Designing a minibinder against a Shewanella OmpA family protein

The target is an OmpA family protein from Shewanella.

Target sequence: MKSLAAFLLLLSANAMAQCDNANHVFDIPYAKNSSYFAGQYAKQLDSFSQTSASDQGYLLLEFKVDPSQLSTEAQQYNKWLAERRIDRVKSYLNKAEYPAPVITRILTASTNVDRSVSLTWCPNEPEAVTMQVASKDE

Starting binder sequence: MPPEDAIRKPLIDEAGDPWNLVIILHEDDGRLYAFVFVYEVGAPPETASSREYEVRDEADARRLQDRLAPEVLEAIARARR

Co-folded model of the target and the binder:
């Protein structure tokens, strides 16, 4: 109860961002210095949204940036562009009335970064939605 | 990687601390934007502030930078009071 309960309760403070049974769906690539993706990916997002019907889990949108070896300006630019790229995809999903929660994340320490927004389905309920041990509530 | 035409303007605040006001131009959907970044020299990169402005061309971006410089210094002074 002491350490175990503390760990479970502390998950609300720090820990349950991970997507345990992650199921990669697809990537949406961007050209250098662009926050627009090709129209084929808009159609793919439309189709994905129309054929998805899940009330258990969430969609995770991720974009990788590598801040190493970069000036402050380059890091800020890459972060800003990553936010725009993710927001573009999220906007399309919203317009297509995608039925599940969408969570976004920028990853800052990854190998082989590319200019893609990665879509991953996470079948486990985030405890912020259903309340598990890592949150402040039920 | 930022575009190679980044426009850097060094600033010194009232305490004598060095800052950089940087504009990076970015074209998006046929429109030109100025990504404006402000950071204190030597501070962690994640503490930098940024804002976006639509501009017509590089000359417009440089005029924006000149207008923003005193506003940035005033904001820094306010934050440090």
């Amino acid at each position: 109860m002491k350490s175990l309960a503390a760990f479970l309760l502390l998950l609300s403070a720090n820990a349950m961002a991970q997507c345990d049974n992650a199921n990669h769906v697809f990537d949406i690539p961007y050209a250098k210095n662009s926050s627009y993706f090709a129209g084929q990916y808009a159609k793919q997002l439309d189709s994905f949204s129309q054929t998805s019907a899940s009330d258990q889990g969430y969609l995770l949108l991720e974009f990788k940036v590598d801040p190493s070896q970069l000036s402050t300006e380059a890091q800020q630019y890459n972060k800003w562009l990553a936010e725009r790229r993710i927001d573009r995809v999220k906007s399309y999903l919203n317009k297509a009335e995608y039925p599940a929660p969408v969570i976004t994340r920028i990853l800052t320490a990854s190998t082989n970064v590319d200019r893609s927004v990665s879509l991953t389905w996470c079948p486990n309920e985030p405890e912020a939605v259903t309340m598990q041990v890592a949150s402040k509530d039920e | 990687m930022p575009p190679e035409d980044a426009i850097r303007k060094p600033l010194i605040d009232e305490a004598g601390d060095p800052w950089n006001l940087v504009i990076i131009l970015h074209e998006d959907d046929g429109r030109l934007y100025a990504f404006v970044f402000v950071y204190e020299v030597g501070a962690p990169p994640e503490t930098a502030s940024s804002r976006e402005y639509e501009v017509r061309d590089e000359a417009d971006a440089r005029r924006l930078q000149d207008r923003l410089a005193p506003e940035v210094l005033e904001a820094i002074a306010r934050a440090r009071r």

Every structure here is computed, and every binding outcome is a prediction drawn from those structures, with nothing measured.

1. What does R8V do in the binder's first strand? It is predicted to weaken binding, so the starting sequence remains the working design. Binder Arg8 forms a salt bridge with Glu73 on a target helix, whereas the valine variant cannot be placed on the target with confidence. A short hydrocarbon side chain probably has neither the reach nor the polar group needed to engage that glutamate.

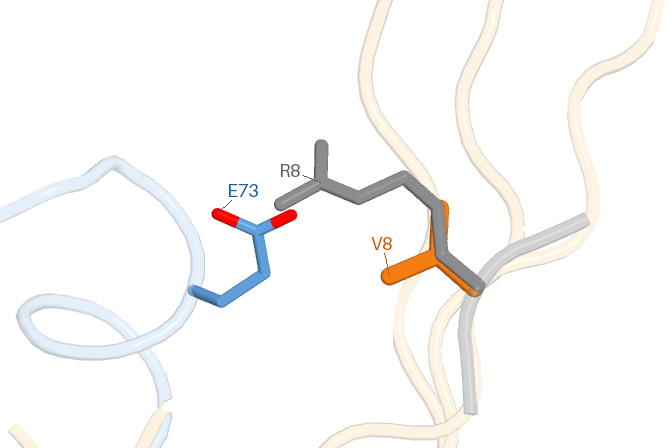
R8V is overlaid on the earlier design's pose beside target Glu73, with the old side chain gray, the new one orange and the target residue blue. The close-ups each come from a single predicted structure, whose polar contacts are dashed; the discussion ignores those that don't recur across predictions.

2. How does E52P fare in the fourth strand? The variant ranks worse and is set aside. Binder Glu52 rests against target Trp80 and pairs with target Arg84, but with proline no reliable binding arrangement emerges. Proline restricts the backbone and lacks the amide hydrogen that strands use to pair, so the harm may lie in the binder's own sheet.

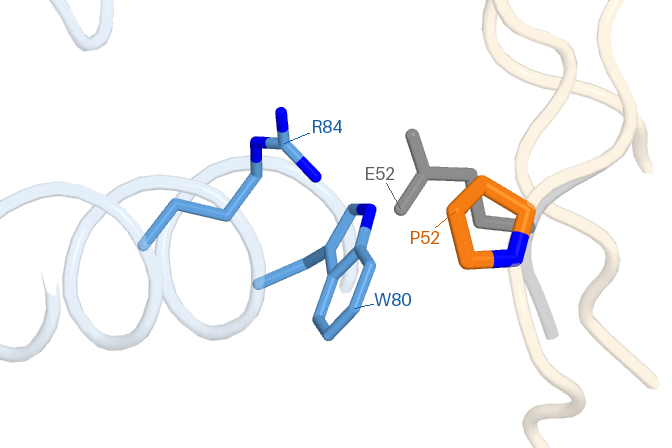
E52P is superimposed on the earlier design's pose, near target Trp80 and Arg84.

3. Does D28S, in the second strand, change predicted binding? It stays about the same, and the working design keeps Asp28. The aspartate hydrogen-bonds to target Ser35 and forms salt bridges with target Arg84 and Arg88, while serine only grazes target Tyr36. Binder Asp29 also loses its contact with Tyr36, and binder Tyr39 its hydrogen bond to target Glu73. The contacts do not explain why these losses cost so little.

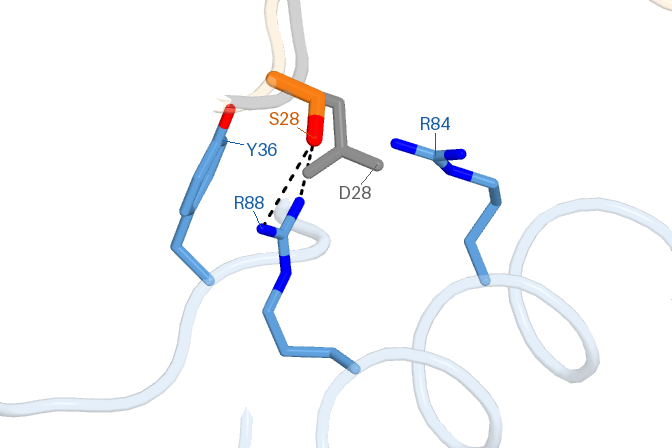
D28S appears with target Tyr36, Arg84 and Arg88, the old binder overlaid on the new pose.

4. What happens with R8K, which exchanges one positive side chain for another? Predicted binding is weaker, and Arg8 stays. Where arginine bridges to target Glu73, lysine yields no trustworthy model of the complex. Charge alone seems insufficient here, perhaps because arginine reaches farther and offers a broad, flat group for hydrogen bonding.

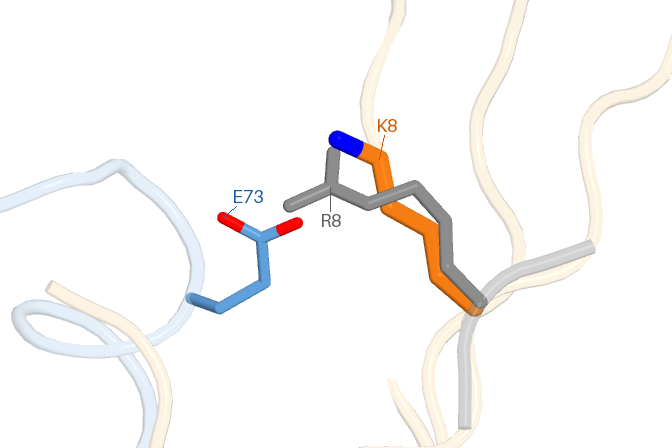
R8K is placed on the earlier design's pose next to target Glu73.

5. How does the second strand take I24K? This variant is expected to be a weaker binder and is dropped. Binder Ile24 lies against the ring of target Tyr77, and with lysine the binder's placement becomes uncertain. A likely reason is that a charged group is costly to shield from water in a spot suited to a compact nonpolar side chain.

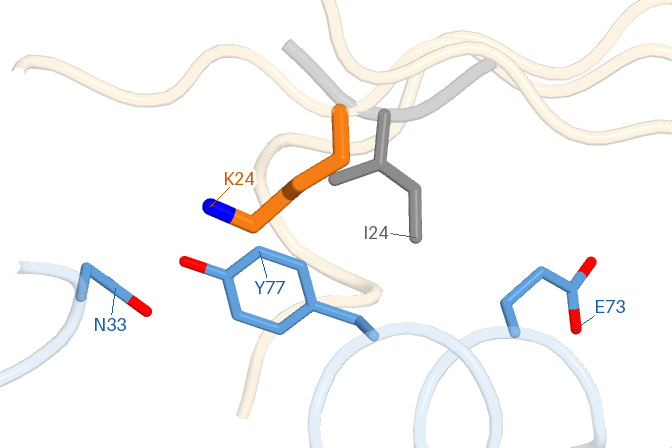
I24K is shown with target Asn33, Glu73 and Tyr77.

6. What comes of Y33I in the third strand? Predicted binding is far stronger, and the mutation enters the working design. Binder Tyr33 has no consistent contact with the target, but isoleucine settles against target Trp80. Its branched hydrocarbon plausibly fits the broad indole ring better than tyrosine can from this position, and its preference for strands may also help.

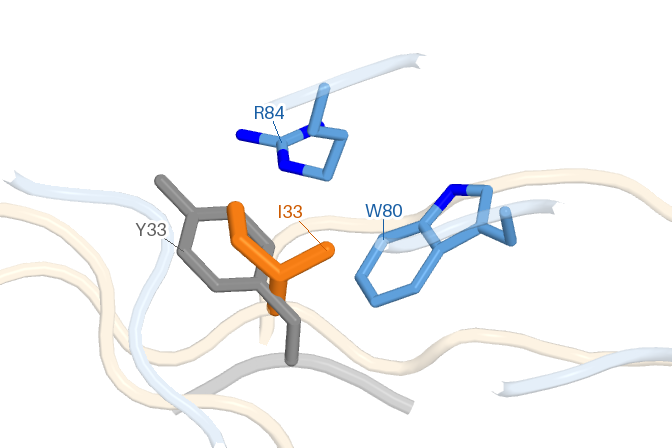
Y33I is shown beside target Trp80 and Arg84.

7. Farther along the same strand, what does F37V do? It ranks far better and is carried forward with Y33I. Valine touches the same target residues as phenylalanine, Glu73 and Gln76. Elsewhere, binder Ile24 now reaches Glu73, and binder His26 regains a hydrogen bond to target Tyr77 that is also seen in the starting design. The smaller side chain may let the sheet sit more snugly against the helix.

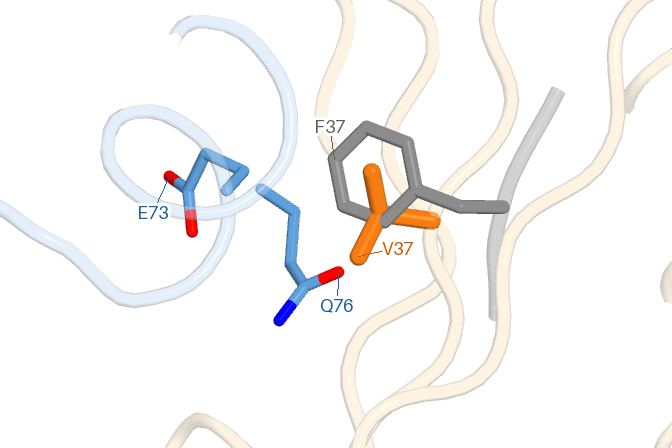
F37V appears alongside target Glu73 and Gln76.

8. What is the effect of P2G, in the loop at the binder's N-terminus? The mutation is predicted to strengthen binding and joins the working design. Proline leans on target Ala74 and Tyr77, whereas glycine only brushes target Asn33 and Tyr77. However, binder Glu4 gains a salt bridge with target Lys32. Glycine's backbone freedom probably lets the loop adopt a shape that brings those charges together.

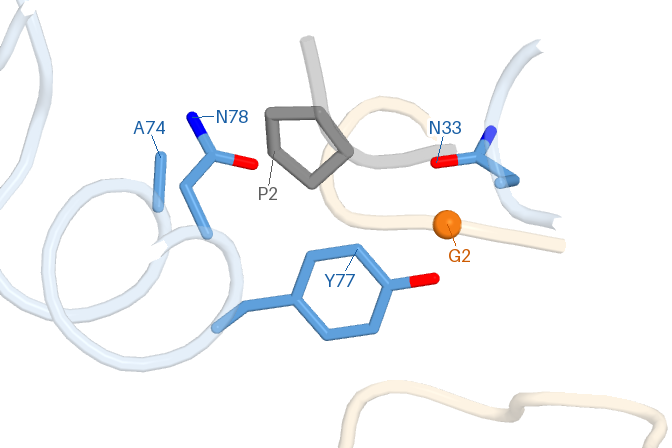
P2G is drawn with target Asn33, Ala74, Tyr77 and Asn78.

9. How does R8Y, an aromatic substitution in the first strand, compare? It ranks about level, so Arg8 is retained. Tyrosine replaces the salt bridge to target Glu73 with a hydrogen bond and close packing against the same residue. With steps 1 and 4, this suggests that reach and hydrogen-bond geometry matter more than charge, although the working design has changed since then and may simply be more tolerant.

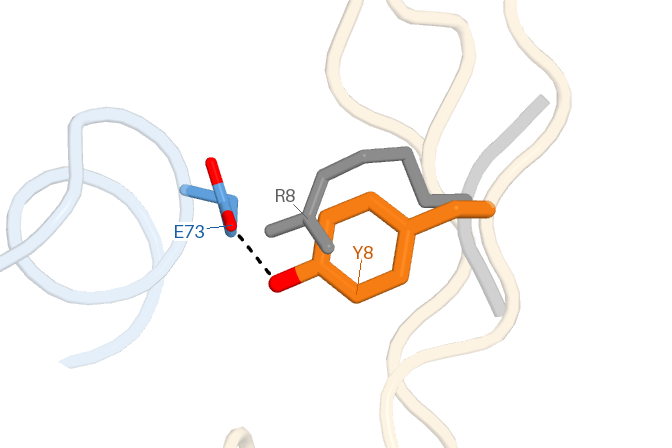
R8Y is shown next to target Glu73.

10. Does Y39H, in the third strand, make a difference? Predicted binding is essentially unchanged, and Tyr39 stays. Histidine keeps both the contact with target Thr72 and the hydrogen bond to target Glu73. It gives up tyrosine's packing against Glu73, while binder Arg8 picks up such a contact. Either polar ring seems able to serve here.

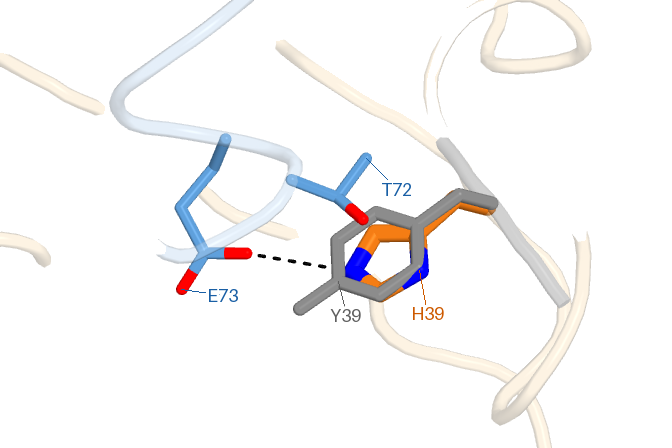
Y39H appears with target Thr72 and Glu73.

11. Back in the N-terminal loop, what follows from G2T? The variant ranks worse, so the working design keeps glycine. The faint contacts of Gly2 with target Asn33 and Tyr77 give way to no lasting contact, and the salt bridge from binder Glu4 to target Lys32 disappears. Like proline, threonine allows fewer backbone shapes than glycine, which supports the idea that this position acts through the loop's conformation.

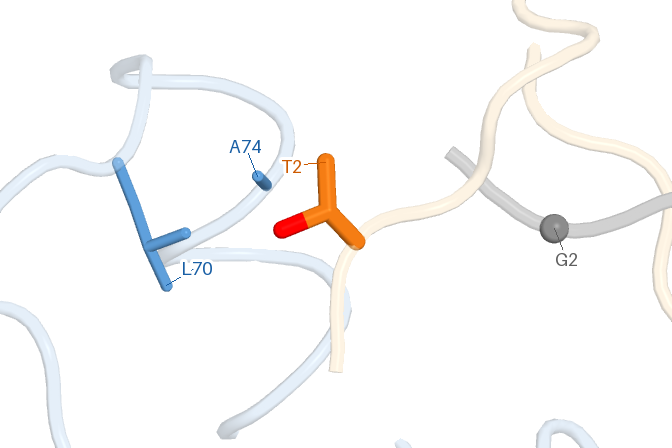
G2T is drawn near target Leu70 and Ala74, with the old binder superimposed on the new pose.

12. What does H26Q do in the second strand? It is predicted to weaken binding and is not kept. Binder His26 hydrogen-bonds to the backbone of target Asn33 and to target Ser35 and Tyr77, while touching target Ser34 and Trp80. Glutamine retains only the Trp80 contact. A new backbone hydrogen bond from binder Met1 to Asn33 and a contact between binder Asp28 and target Tyr36 apparently fail to compensate. Histidine's rigid ring may hold its polar atoms where a flexible amide does not.

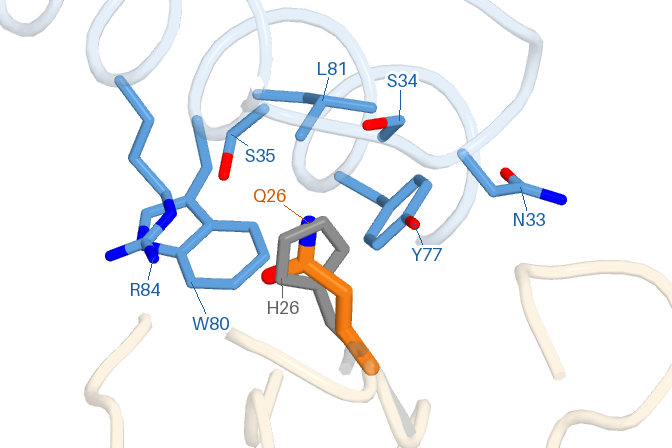
H26Q is shown among target Asn33, Ser34, Ser35, Tyr77, Trp80, Leu81 and Arg84.

13. What about M1R, at the very start of the binder? The ranking hardly moves, and Met1 remains. Either side chain makes only glancing contact with target Asn33, and the variant loses the hydrogen bond from binder Asp28 to target Ser35 at no evident cost. This end of the chain is probably too loosely engaged for its side chain to matter much.

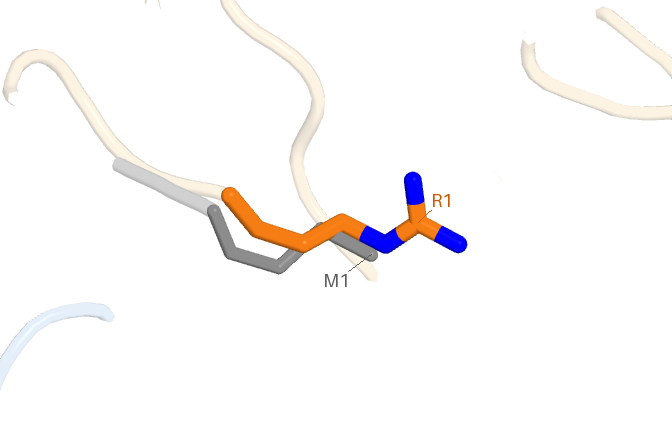
M1R is shown with no target residue near enough to draw.

14. How does the fourth strand respond to E52A? Predicted binding is about as strong as before, and the working design keeps Glu52. Alanine still touches target Trp80 but loses glutamate's hydrogen bond to it and the salt bridge with target Arg84, while binder His26 gains packing against target Tyr77. The lost polar contacts thus look dispensable in this design, which points to backbone disruption as the likelier trouble with proline in step 2.

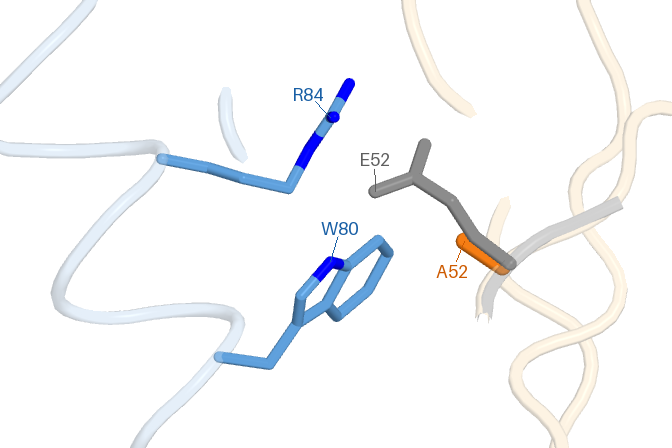
E52A appears beside target Trp80 and Arg84.

15. What happens when H26K puts lysine in the second strand? The variant is expected to be a far weaker binder, and His26 stays. Lysine preserves the hydrogen bonds to the target's Asn33 backbone and Ser35, and lies along target Tyr77, Trp80 and Leu81. But it loses the hydrogen bond to Tyr77 and brings a positive charge close to target Arg84. That repulsion may explain why lysine costs more than glutamine, which also lacks the Tyr77 bond.

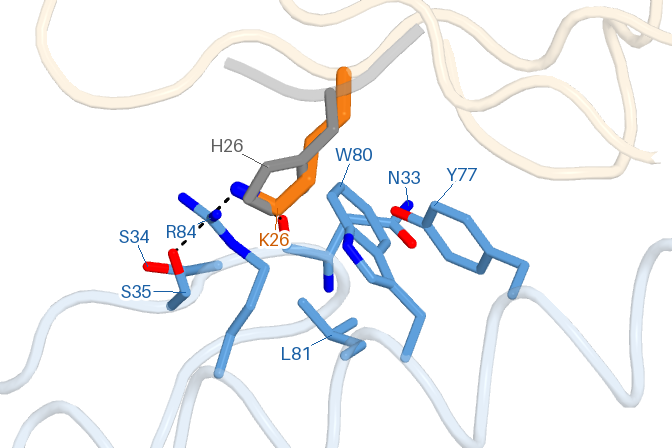
H26K is drawn among target Asn33, Ser34, Ser35, Tyr77, Trp80, Leu81 and Arg84.

16. Does I24V, which trims one carbon from a second-strand side chain, alter the outcome? The variant ranks about the same, leaving Ile24 in place. Valine keeps the contact with target Tyr77 but no longer reaches target Glu73, and binder His26 adds packing against Tyr77. Covering the tyrosine with a compact nonpolar group appears to be this position's main role.

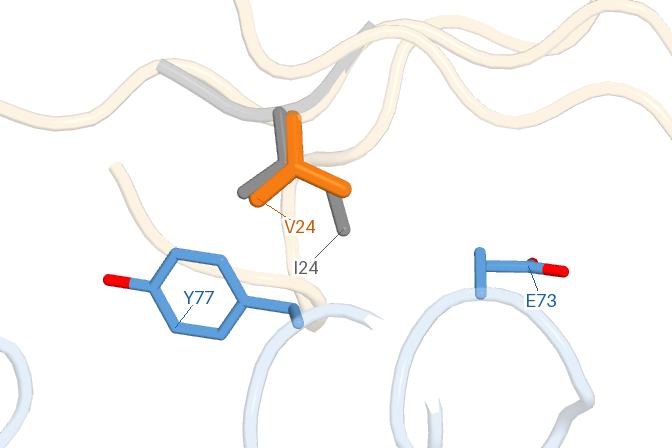
I24V is shown with target Glu73 and Tyr77.

17. And what does I24F, a larger side chain at the same position, do? Predicted binding is far weaker, and the mutation is discarded. Phenylalanine contacts target Glu73 and Tyr77, as isoleucine does. Binder His26, however, loses its hydrogen bond to Tyr77 while gaining contacts with target Asn33, Ser35 and Leu81, and binder Asp28 loses its hydrogen bond to Ser35. The bulky ring probably pushes the neighboring polar network out of alignment.

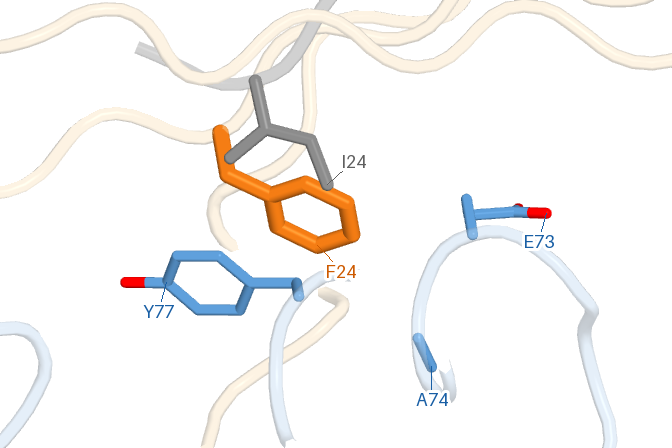
I24F appears with target Glu73, Ala74 and Tyr77.

The best design overall is the working design from step 8, which carries P2G+Y33I+F37V. It ranks far better than the start, and its interface is predicted with confidence.

Final binder sequence: MGPEDAIRKPLIDEAGDPWNLVIILHEDDGRLIAFVVVYEVGAPPETASSREYEVRDEADARRLQDRLAPEVLEAIARARR

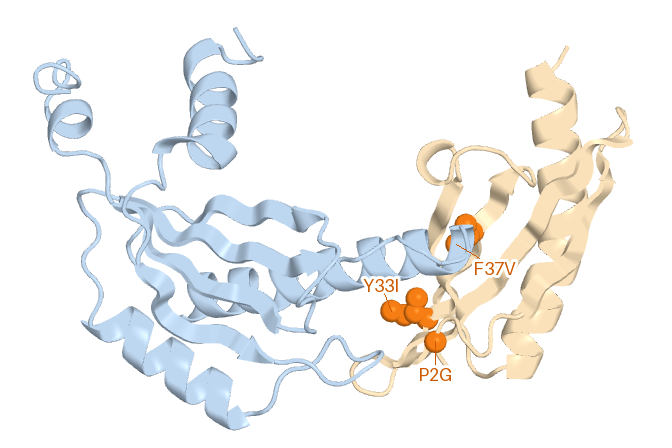
The whole final complex shows the target in pale blue and the binder in pale orange, with orange spheres marking P2G+Y33I+F37V.

The predictions favor a binder whose sheet fits closely against the target's helical surface at Glu73, Gln76, Tyr77 and Trp80. Compact, branched, nonpolar side chains suit this surface: isoleucine or valine at binder position 24, isoleucine at 33 and valine at 37. Binder Phe35 also lies against Gln76, Tyr77 and Trp80, and binder Pro3, Val22, Pro45 and Ala48 add contacts, though no step tests these.

Among the binder's polar residues, the predictions favor His26, which links the target loop at Asn33 to Ser35 with target Tyr77. Target Glu73 is well served by arginine or tyrosine at binder position 8 and by tyrosine or histidine at 39. Glycine is preferred at binder position 2, apparently because it lets Glu4 reach target Lys32. The salt bridges from binder Asp28 and Glu52 to the target's arginines seem less important, since either residue can be replaced singly with little predicted change.

In the binder, the predictions argue against lysine or phenylalanine at 24, glutamine or especially lysine at 26, the original aromatic rings at 33 and 37, and proline or threonine at 2. Valine or lysine at 8 and proline at 52 are also disfavored, at least in the starting design.